# Minibinder design against a Geodermatophilaceae nucleotidyltransferase domain-containing protein

Target sequence: MISHGGAAEVESVLGRLTAWARQQPDVRALALVGSWARGAAHGASDVDVVLLTDSPERYVVDDDWPAEVGGERLLTTRRWGPLTERRFLLGTGLEVDFCVGPPAWASVDPLDPGTAAVVSAGMRSLHDPDGALATLAAAVAARRRLRRGSPGCST

Starting minibinder: MNLLEFIEELLKFFKYKIDSEEYVKKVMKKLEELMELMEKSDDPEIKELKEEIEEAYEDMEKDPEEFKFFMIEVESVLEELEEYLKKNQ

In silico complex, binder last:
Amino acid sequence: MISHGGAAEVESVLGRLTAWARQQPDVRALALVGSWARGAAHGASDVDVVLLTDSPERYVVDDDWPAEVGGERLLTTRRWGPLTERRFLLGTGLEVDFCVGPPAWASVDPLDPGTAAVVSAGMRSLHDPDGALATLAAAVAARRRLRRGSPGCST
Amino acid sequence: MNLLEFIEELLKFFKYKIDSEEYVKKVMKKLEELMELMEKSDDPEIKELKEEIEEAYEDMEKDPEEFKFFMIEVESVLEELEEYLKKNQ
């Protein structure tokens, strides 16, 4: 049968990640992205988060911080443009994929196409003390209205 | 294979981790096949979603270092299209 604990487990993990991020002075934003953010996740879908920080190297080379959020084993580390993916297995069997990078990833002037793609697919702000994620979401939404809502050609 | 069946197969294929240049090439080819299938439709909604896939495909070509981010968008569009097709039987 469908696991009813999956979504509740993810919400518990997100709460822990949020509380942890608030305690990190160099963390400027934390966002949920991917299938869980858009309500399309199934079963053991990975939890995808973006961590924006003034000190990306701390989260890329230091292996001690994952234990603080329940991480038991590093699975992979891989770079994707300005972000570095750190994928961890939690004790529950759930995988969490941290894409770590500088605050500039969320810049709206200019807006990076990769950033716009991720936000357009769905983003839930978990920790946004400077309002950068809110500003980014508004910019992406405005861009989508211009591309989709243009009169004339559509009608 | 019809469009809905192809989308379901693509979503299963995309569950694998992006771990090689060869995987990326296979994804790009599958997206080309998808766009060819979508081209057969006159449905305005399918045409709009095809444009979104085309834009992501072009972005993947221009900036393969950010391939993961465009794949997140593609997956979202495929899920939207799958839901649309199931509703409009």
């Amino acid at each position: 049968m469908i696991s009813h604990g999956g979504a509740a487990e993810v919400e518990s993990v997100l709460g822990r990640l949020t509380a942890w991020a608030r305690q990190q002075p160099d963390v400027r934003a934390l966002a949920l992205v991917g299938s869980w953010a858009r309500g399309a996740a199934h079963g053991a879908s990975d939890v995808d988060v973006v961590l924006l920080t003034d000190s990306p190297e701390r989260y890329v080379v230091d292996d001690d911080w994952p234990a603080e959020v329940g991480g038991e084993r590093l699975l992979t580390t891989r770079r994707w443009g300005p972000l570095t993916e750190r994928r961890f297995l939690l004790g529950t069997g759930l995988e969490v994929d941290f894409c770590v990078g500088p605050p500039a990833w969320a810049s709206v002037d200019p807006l990076d196409p990769g950033t716009a793609a991720v936000v357009s697919a769905g983003m839930r702000s978990l920790h946004d003390p400077d309002g950068a994620l809110a500003t980014l979401a508004a910019a992406v939404a405005a861009r989508r209205r211009l591309r989709r809502g243009s009169p004339g050609c559509s009608t | 294979m019809n469009l809905l069946e192809f989308i379901e197969e693509l979503l299963k294929f995309f569950k694998y981790k992006i771990d090689s240049e060869e995987y990326v090439k296979k994804v790009m080819k599958k997206l080309e096949e998808l766009m060819e299938l979508m081209e057969k439709s006159d449905d305005p909604e399918i045409k709009e979603l095809k444009e979104e896939i085309e834009e992501a495909y072009e972005d993947m070509e221009k900036d393969p270092e950010e391939f993961k981010f465009f794949m997140i968008e593609v997956e979202s569009v495929l899920e939207e299209l799958e839901e649309y097709l199931k509703k409009n039987q």

All structures and binding effects described here are computed predictions, not measurements.

## 1. K17Y/E65F

Both swaps fall in binder loops. Lys17 forms salt bridges with the target's Asp46 and Glu95 and rests against its like-charged Arg87, while Glu65 makes a backbone hydrogen bond with target Gly81.

The candidate is predicted to bind much worse, so the starting sequence remains the working design. Tyr17 packs on target Trp80, and Phe65 on target Arg79 and Gly81. This packing probably cannot replace the lost salt bridges and hydrogen bond, though neither swap can be singled out.

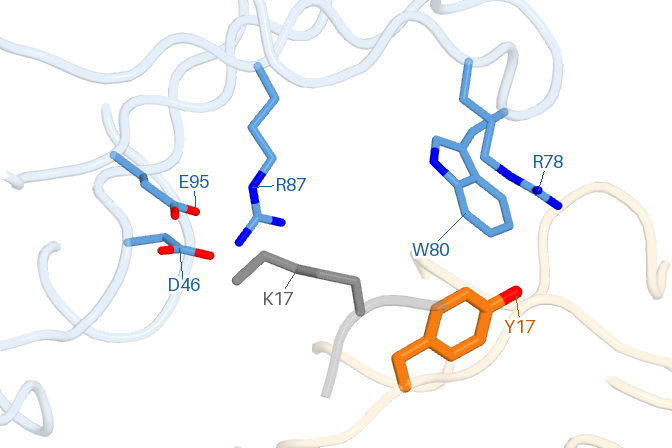
K17Y, with the old side chain gray, the new one orange, and target residues including Asp46, Trp80, Arg87 and Glu95 blue. These views use one predicted model apiece and draw its polar contacts as dashes; the text follows the consensus of the predictions, so the two can differ.

## 2. I72V

Ile72, in the binder's fourth helix, packs against target Val118.

Predicted binding is probably weaker, and the swap is dropped. Val72 only grazes the target's Arg38 and Ala121. One carbon shorter than isoleucine, it may lack the reach to pack well here.

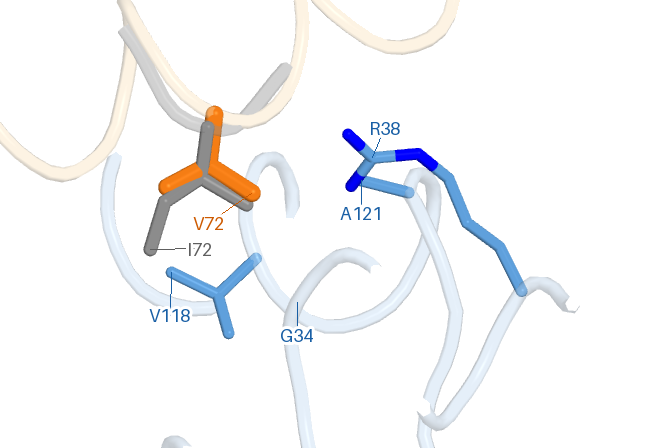
I72V with target Gly34, Arg38, Val118 and Ala121.

## 3. K15D/K50Y

Lys15 lies in a binder loop and Lys50 in the third helix. Neither has a lasting contact with the target.

This candidate is predicted to bind better and becomes the working design. The new residues also make no stable contact, and binder Lys17 loses its salt bridge to target Asp46, so the contacts do not explain the gain. A more negative binder might suit the arginine-rich site, but that is conjecture.

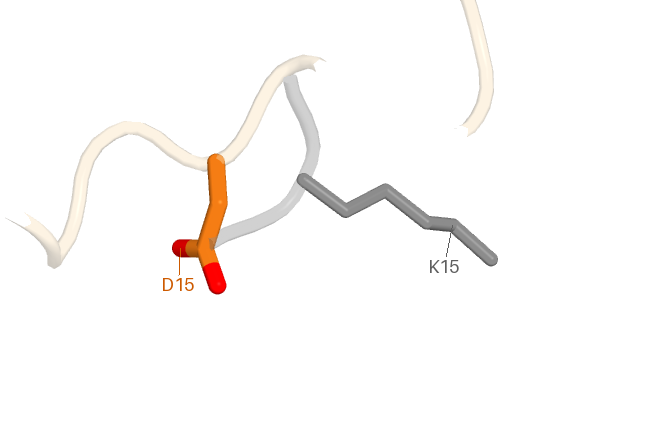
K15D, with no target residue near enough to be drawn.

## 4. F69M

Phe69, in the binder's fourth helix, packs into a patch formed by target Trp80, Leu83, Gly114 and Val118.

Predicted binding is weaker with methionine, so Phe69 stays. Met69 touches the same residues, which suggests that the difference lies in the quality of the fit. A flat, rigid ring probably covers this hydrophobic surface better than a thin, flexible chain.

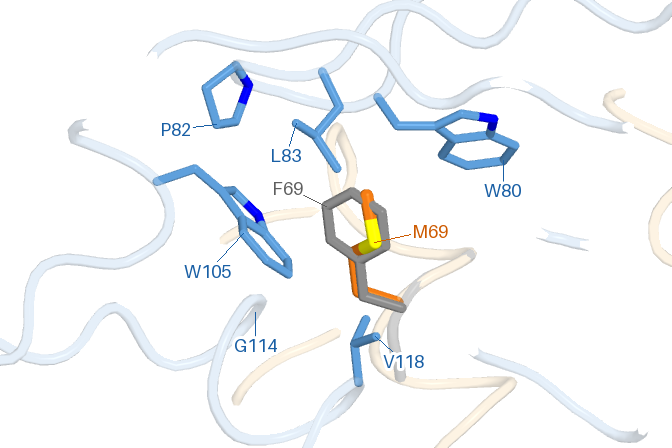
F69M with target Trp80, Leu83, Gly114 and Val118.

## 5. E66Q

Glu66, in the loop before the binder's fourth helix, packs on target Pro82 and sits near the like-charged target Asp112.

The candidate is predicted to bind better, and Gln66 joins the working design. It keeps the Pro82 contact and hydrogen bonds to Asp112, while binder Phe69 now also reaches target Cys99. Replacing the carboxylate with an amide likely turns repulsion into attraction with little change in shape.

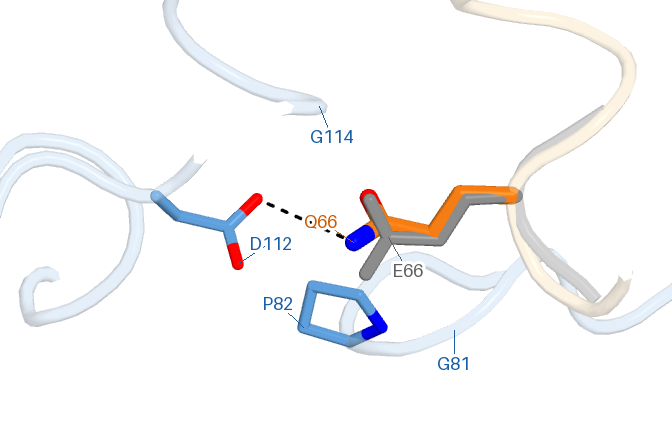
E66Q with target Gly81, Pro82, Asp112 and Gly114.

## 6. Q66L/S76D

Binder Gln66 rests on target Pro82 and hydrogen bonds to Asp112. Ser76, in the fourth helix, packs against target Arg38 and Ala121.

Predicted binding is much weaker, and neither swap is kept. Leu66 cannot make the hydrogen bond and merely brushes the nearby target loops. Asp76 retains serine's contacts and adds a salt bridge to Arg38. Losing the bond to Asp112 may outweigh that gain, or aspartate may itself fit poorly.

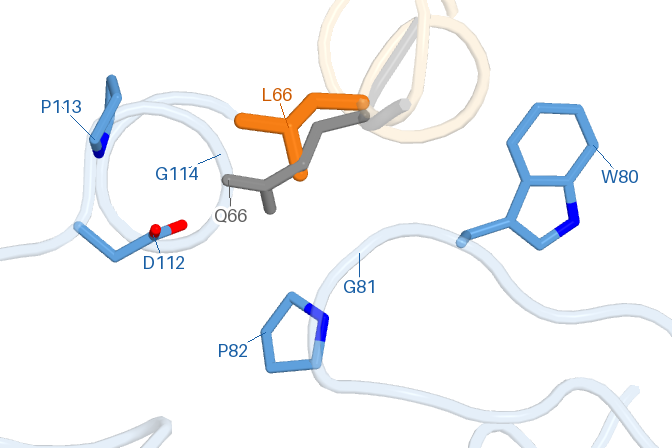
Q66L with target Trp80, Pro82, Asp112 and Gly114.

## 7. A56Y

Ala56, in the binder's third helix, makes no consistent contact with the target.

The tyrosine candidate is predicted to bind worse and is set aside. Tyr56 does reach target Ala117, but binder Phe70 and Glu73 already pack there. The large ring may crowd an occupied spot, although the contacts give no clear cause.

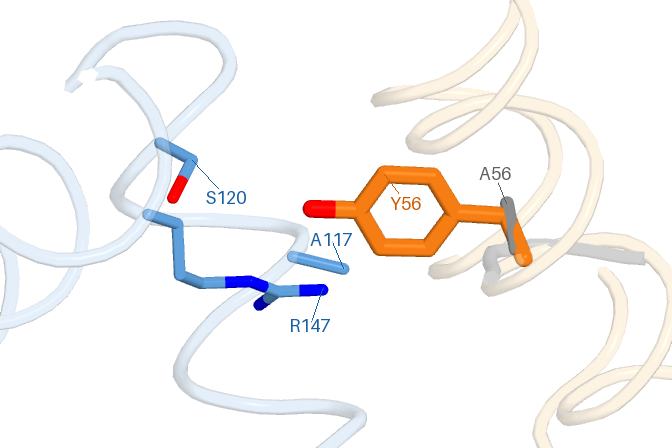
A56Y with target Ala117, Ser120 and Arg147.

## 8. D19E

Asp19, in a binder loop, packs against target Arg78 and forms a salt bridge with it.

Predicted binding is about the same, and the working design keeps aspartate. The longer Glu19 still packs on Arg78 but loses the salt bridge, suggesting that this charge pair contributes little.

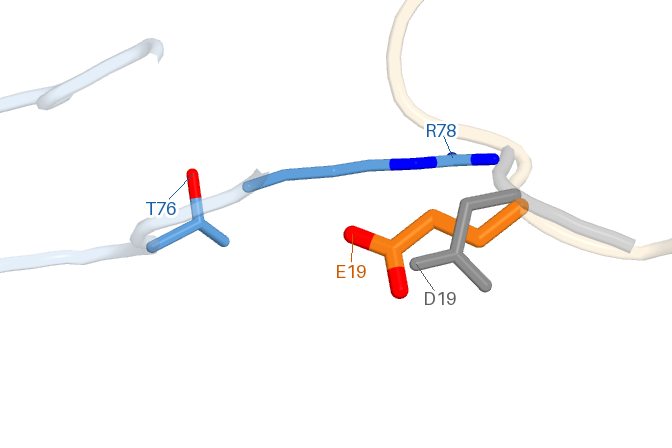
D19E with target Thr76 and Arg78.

## 9. F69I

Binder Phe69 now contacts target Trp80, Leu83, Cys99, Gly114 and Val118.

With isoleucine, the candidate is predicted to bind much worse and is dropped. Ile69 no longer reaches Leu83 or Cys99, and binder Lys68 loses its salt bridge to target Asp97. A shorter side chain that branches near the backbone probably leaves part of the patch unfilled.

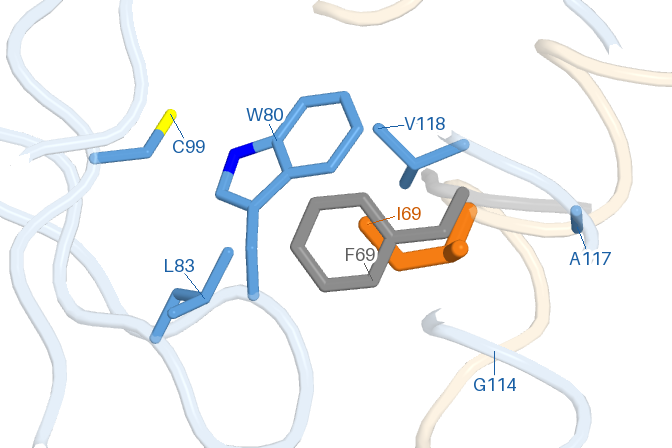
F69I with target Trp80, Leu83, Cys99 and Val118.

## 10. F69V

This swap places valine at binder position 69, where phenylalanine spans the target patch of Trp80, Leu83, Cys99, Gly114 and Val118.

Predicted binding is much weaker, so Phe69 remains. Val69 holds only Trp80 and Gly114, and the salt bridges from binder Lys17 to target Glu95 and binder Lys68 to target Asp97 disappear. The large ring seems to seat the surrounding interface as well as making its own contacts.

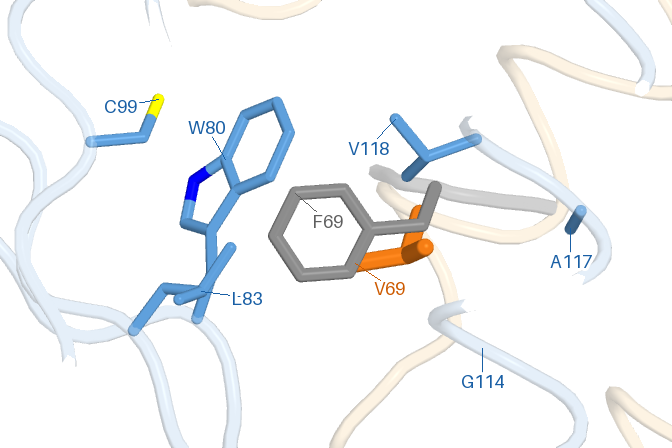
F69V with target Trp80, Leu83, Cys99, Gly114 and Val118.

## 11. Q66D/E73H

Binder Gln66 contacts target Pro82 and Asp112, while Glu73, in the fourth helix, packs on target Ala117.

The pair is predicted to bind much worse and is not carried forward. Asp66 hydrogen bonds to the backbone of target Gly81 but gives up Pro82 and brings negative charge back beside Asp112. His73 touches target Ala117 and Ser120. Renewed repulsion is a plausible cause, though histidine may contribute.

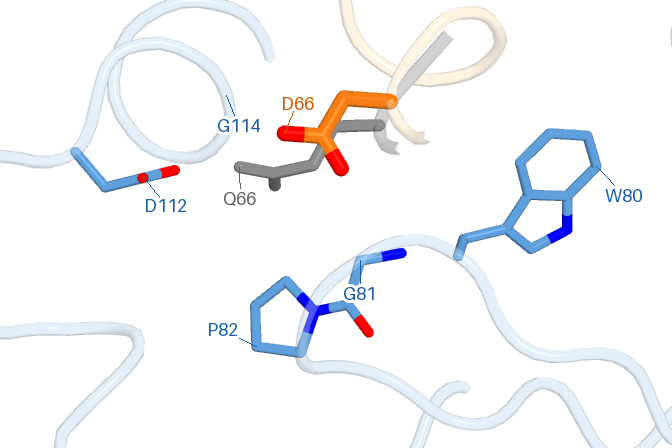
Q66D with target Gly81, Pro82 and Asp112.

## 12. I18Q/Q66K

Binder loop residue Ile18 only skims target Arg78. Binder Gln66 packs on target Pro82 and donates a hydrogen bond to Asp112.

Predicted binding is weaker, leaving the working design as it was. Gln18 skims Arg78 too. Lys66 forms a salt bridge with Asp112 but leaves Pro82, and binder Phe69 loses target Cys99. The charge pair may not repay the lost packing, although the swap at 18 could also be responsible.

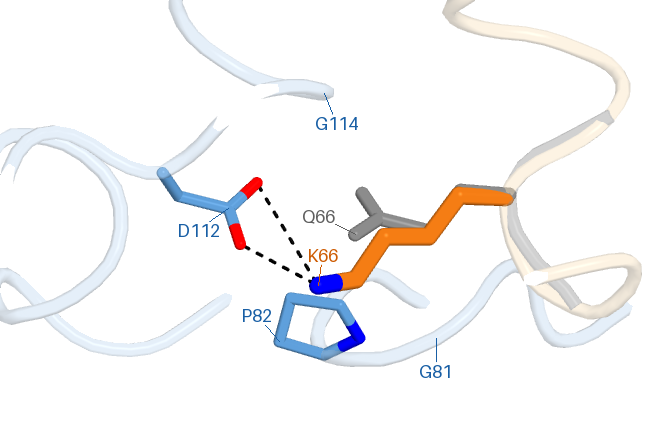
Q66K with target Gly81, Pro82, Asp112 and Gly114.

## 13. E73I/S76V

In the binder's fourth helix, Glu73 lies against target Ala117, and Ser76 against target Arg38 and Ala121.

This candidate is predicted to bind worse and is discarded. Ile73 touches target Ala117, Ser120 and Ala121, Val76 keeps serine's partners, and binder Phe69 loses target Gly114. Side chains that branch near the backbone, set a turn apart, may strain the helix or shift it on the target.

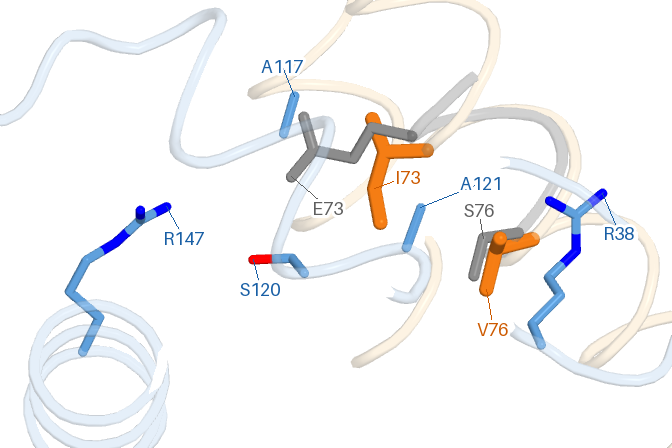
E73I/S76V with target Arg38, Ala117, Ser120 and Ala121.

## 14. K17R

In the working design, binder loop residue Lys17 forms a salt bridge with target Glu95.

The swap leaves predicted binding essentially unchanged and is not adopted. Arg17 keeps the positive charge but makes only glancing contact with target Arg87 and Glu95. The exact geometry of this salt bridge appears to matter little.

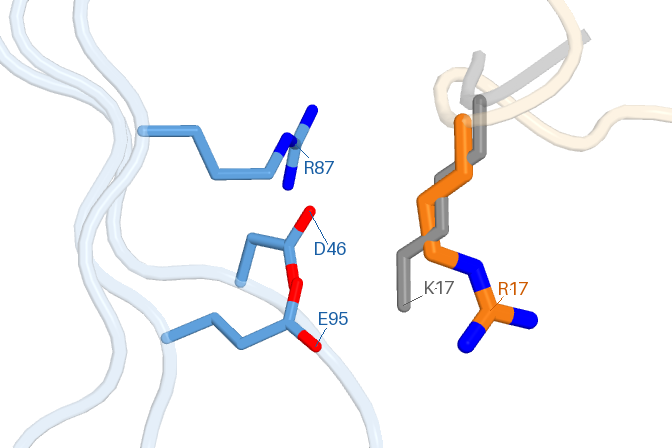
K17R with target Asp46, Arg87 and Glu95.

## 15. E79N

Glu79, in the binder's fourth helix, pairs with target Arg38 in a salt bridge.

The candidate is predicted to bind about as well as the working design, which keeps Glu79. Neutral Asn79 only brushes target Arg38 and Ala40. The bridge may be dispensable because binder Glu75 also pairs with Arg38.

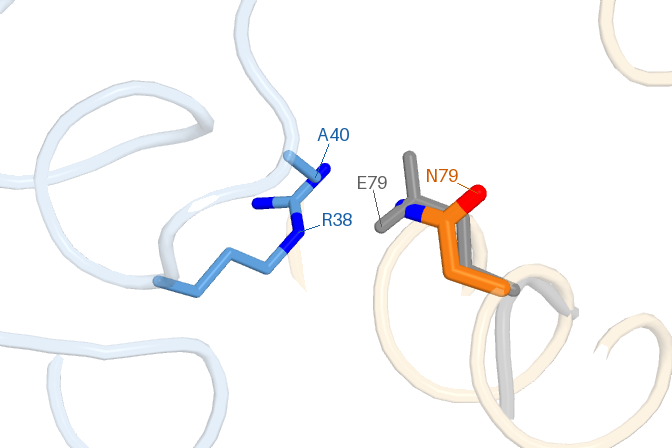
E79N with target Arg38 and Ala40.

## 16. Q66F/E73H

Binder Gln66 sits on target Pro82 with its hydrogen bond to Asp112, and binder Glu73 sits on target Ala117.

Predicted binding is much weaker, and both swaps are dropped. Phe66 packs on target Gly81 and Pro82 but cannot bond to Asp112, and binder Glu65 loses its backbone bond to Gly81. His73 touches target Ala117 and Ser120. The lost hydrogen bonds may be the cause, but His73, shared with candidate 11, is also a suspect.

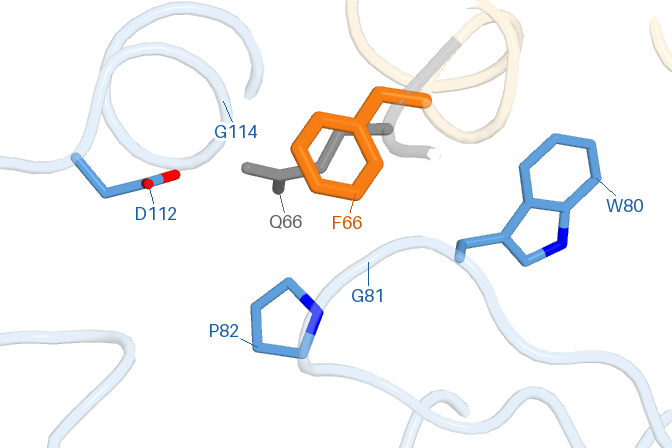
Q66F with target Gly81, Pro82, Asp112 and Gly114.

## 17. I72M/S76A

In the binder's fourth helix, Ile72 now only grazes target Arg38 and Ala121, while Ser76 packs against both.

The pair is predicted to bind better and enters the working design. Met72 reaches a new partner, target Val33, and Ala76 keeps serine's contacts. Methionine's length may improve packing, and alanine favors a helix and has no hydroxyl to bury. Either swap, or both, could account for the gain.

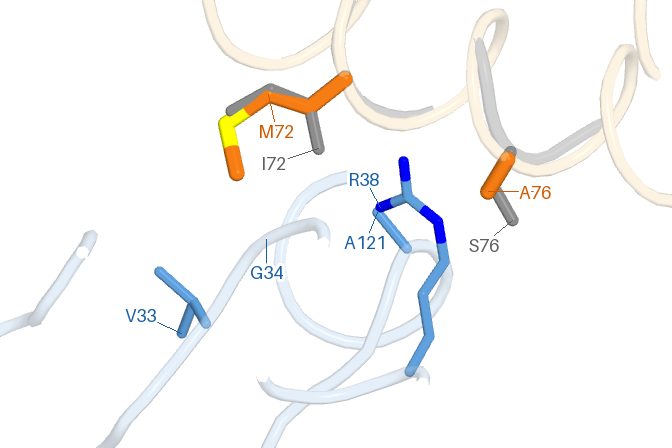
I72M/S76A with target Val33, Gly34, Arg38 and Ala121.

## 18. Q66H/F69Q

Binder Gln66 contacts target Pro82 and Asp112, and binder Phe69 packs on target Trp80, Leu83, Cys99 and Val118.

The candidate is predicted to bind much worse and is not kept. His66 touches target Pro82 and Gly114 without bonding to Asp112, and Gln69 reaches only Gly114 and Val118. A polar amide likely suits the hydrophobic patch poorly, in line with the other swaps at 69, though His66 may add to the loss.

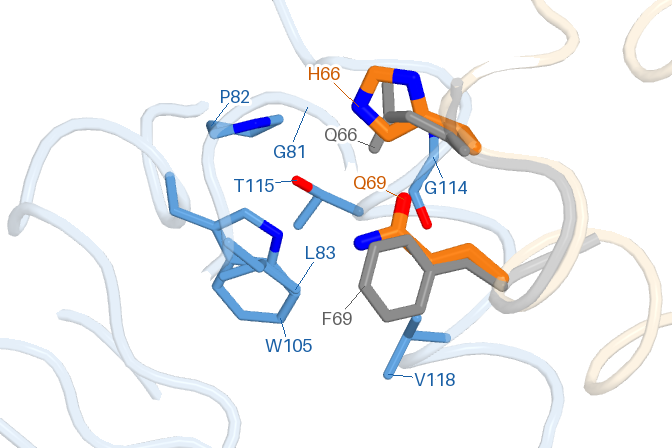
Q66H/F69Q with target Pro82, Leu83, Gly114 and Val118.

## The final design

The best design is candidate 17, which carries K15D/K50Y/E66Q/I72M/S76A. It is predicted to bind much better than the starting minibinder, and its interface is modelled with confidence.

Final sequence: MNLLEFIEELLKFFDYKIDSEEYVKKVMKKLEELMELMEKSDDPEIKELYEEIEEAYEDMEKDPEQFKFFMMEVEAVLEELEEYLKKNQ

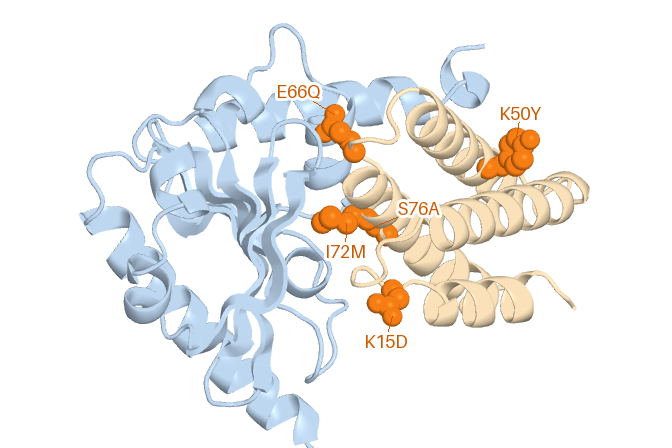
The final complex, with the target pale blue, the binder pale orange and side chains that differ from the start as orange spheres.

## What this target wants from a binder

The predictions favor an interface built on the binder's fourth helix and the loop before it. Position 69 wants a large aromatic side chain against target Trp80, Leu83, Cys99 and Val118. At 66 they favor glutamine, a neutral hydrogen bond donor that reaches target Asp112 while packing on Pro82. Long, flexible methionine at 72 and small alanine at 76 are favored as a pair.

Binder Phe70 packs on target Pro113, Gly114 and Ala117, and binder Lys68 contacts target Trp80 and Asp97, but neither is tested by a swap. The same holds for binder Glu48, Glu52, Glu55 and Glu80, which face the target's Arg143, Arg144, Arg147 and Arg148. Individual salt bridges from binder positions 17, 19 and 79 look tolerant of mild swaps.

The predictions argue against smaller or non-aromatic residues at binder position 69, negative charge at 66, a bulky ring at 56 and probably a shorter side chain at 72. They also disfavor aromatics at 17 and 65 together, and isoleucine at 73 with valine at 76. New contacts alone are a poor guide, especially when they cost the packing of Phe69 or the hydrogen bond of Gln66.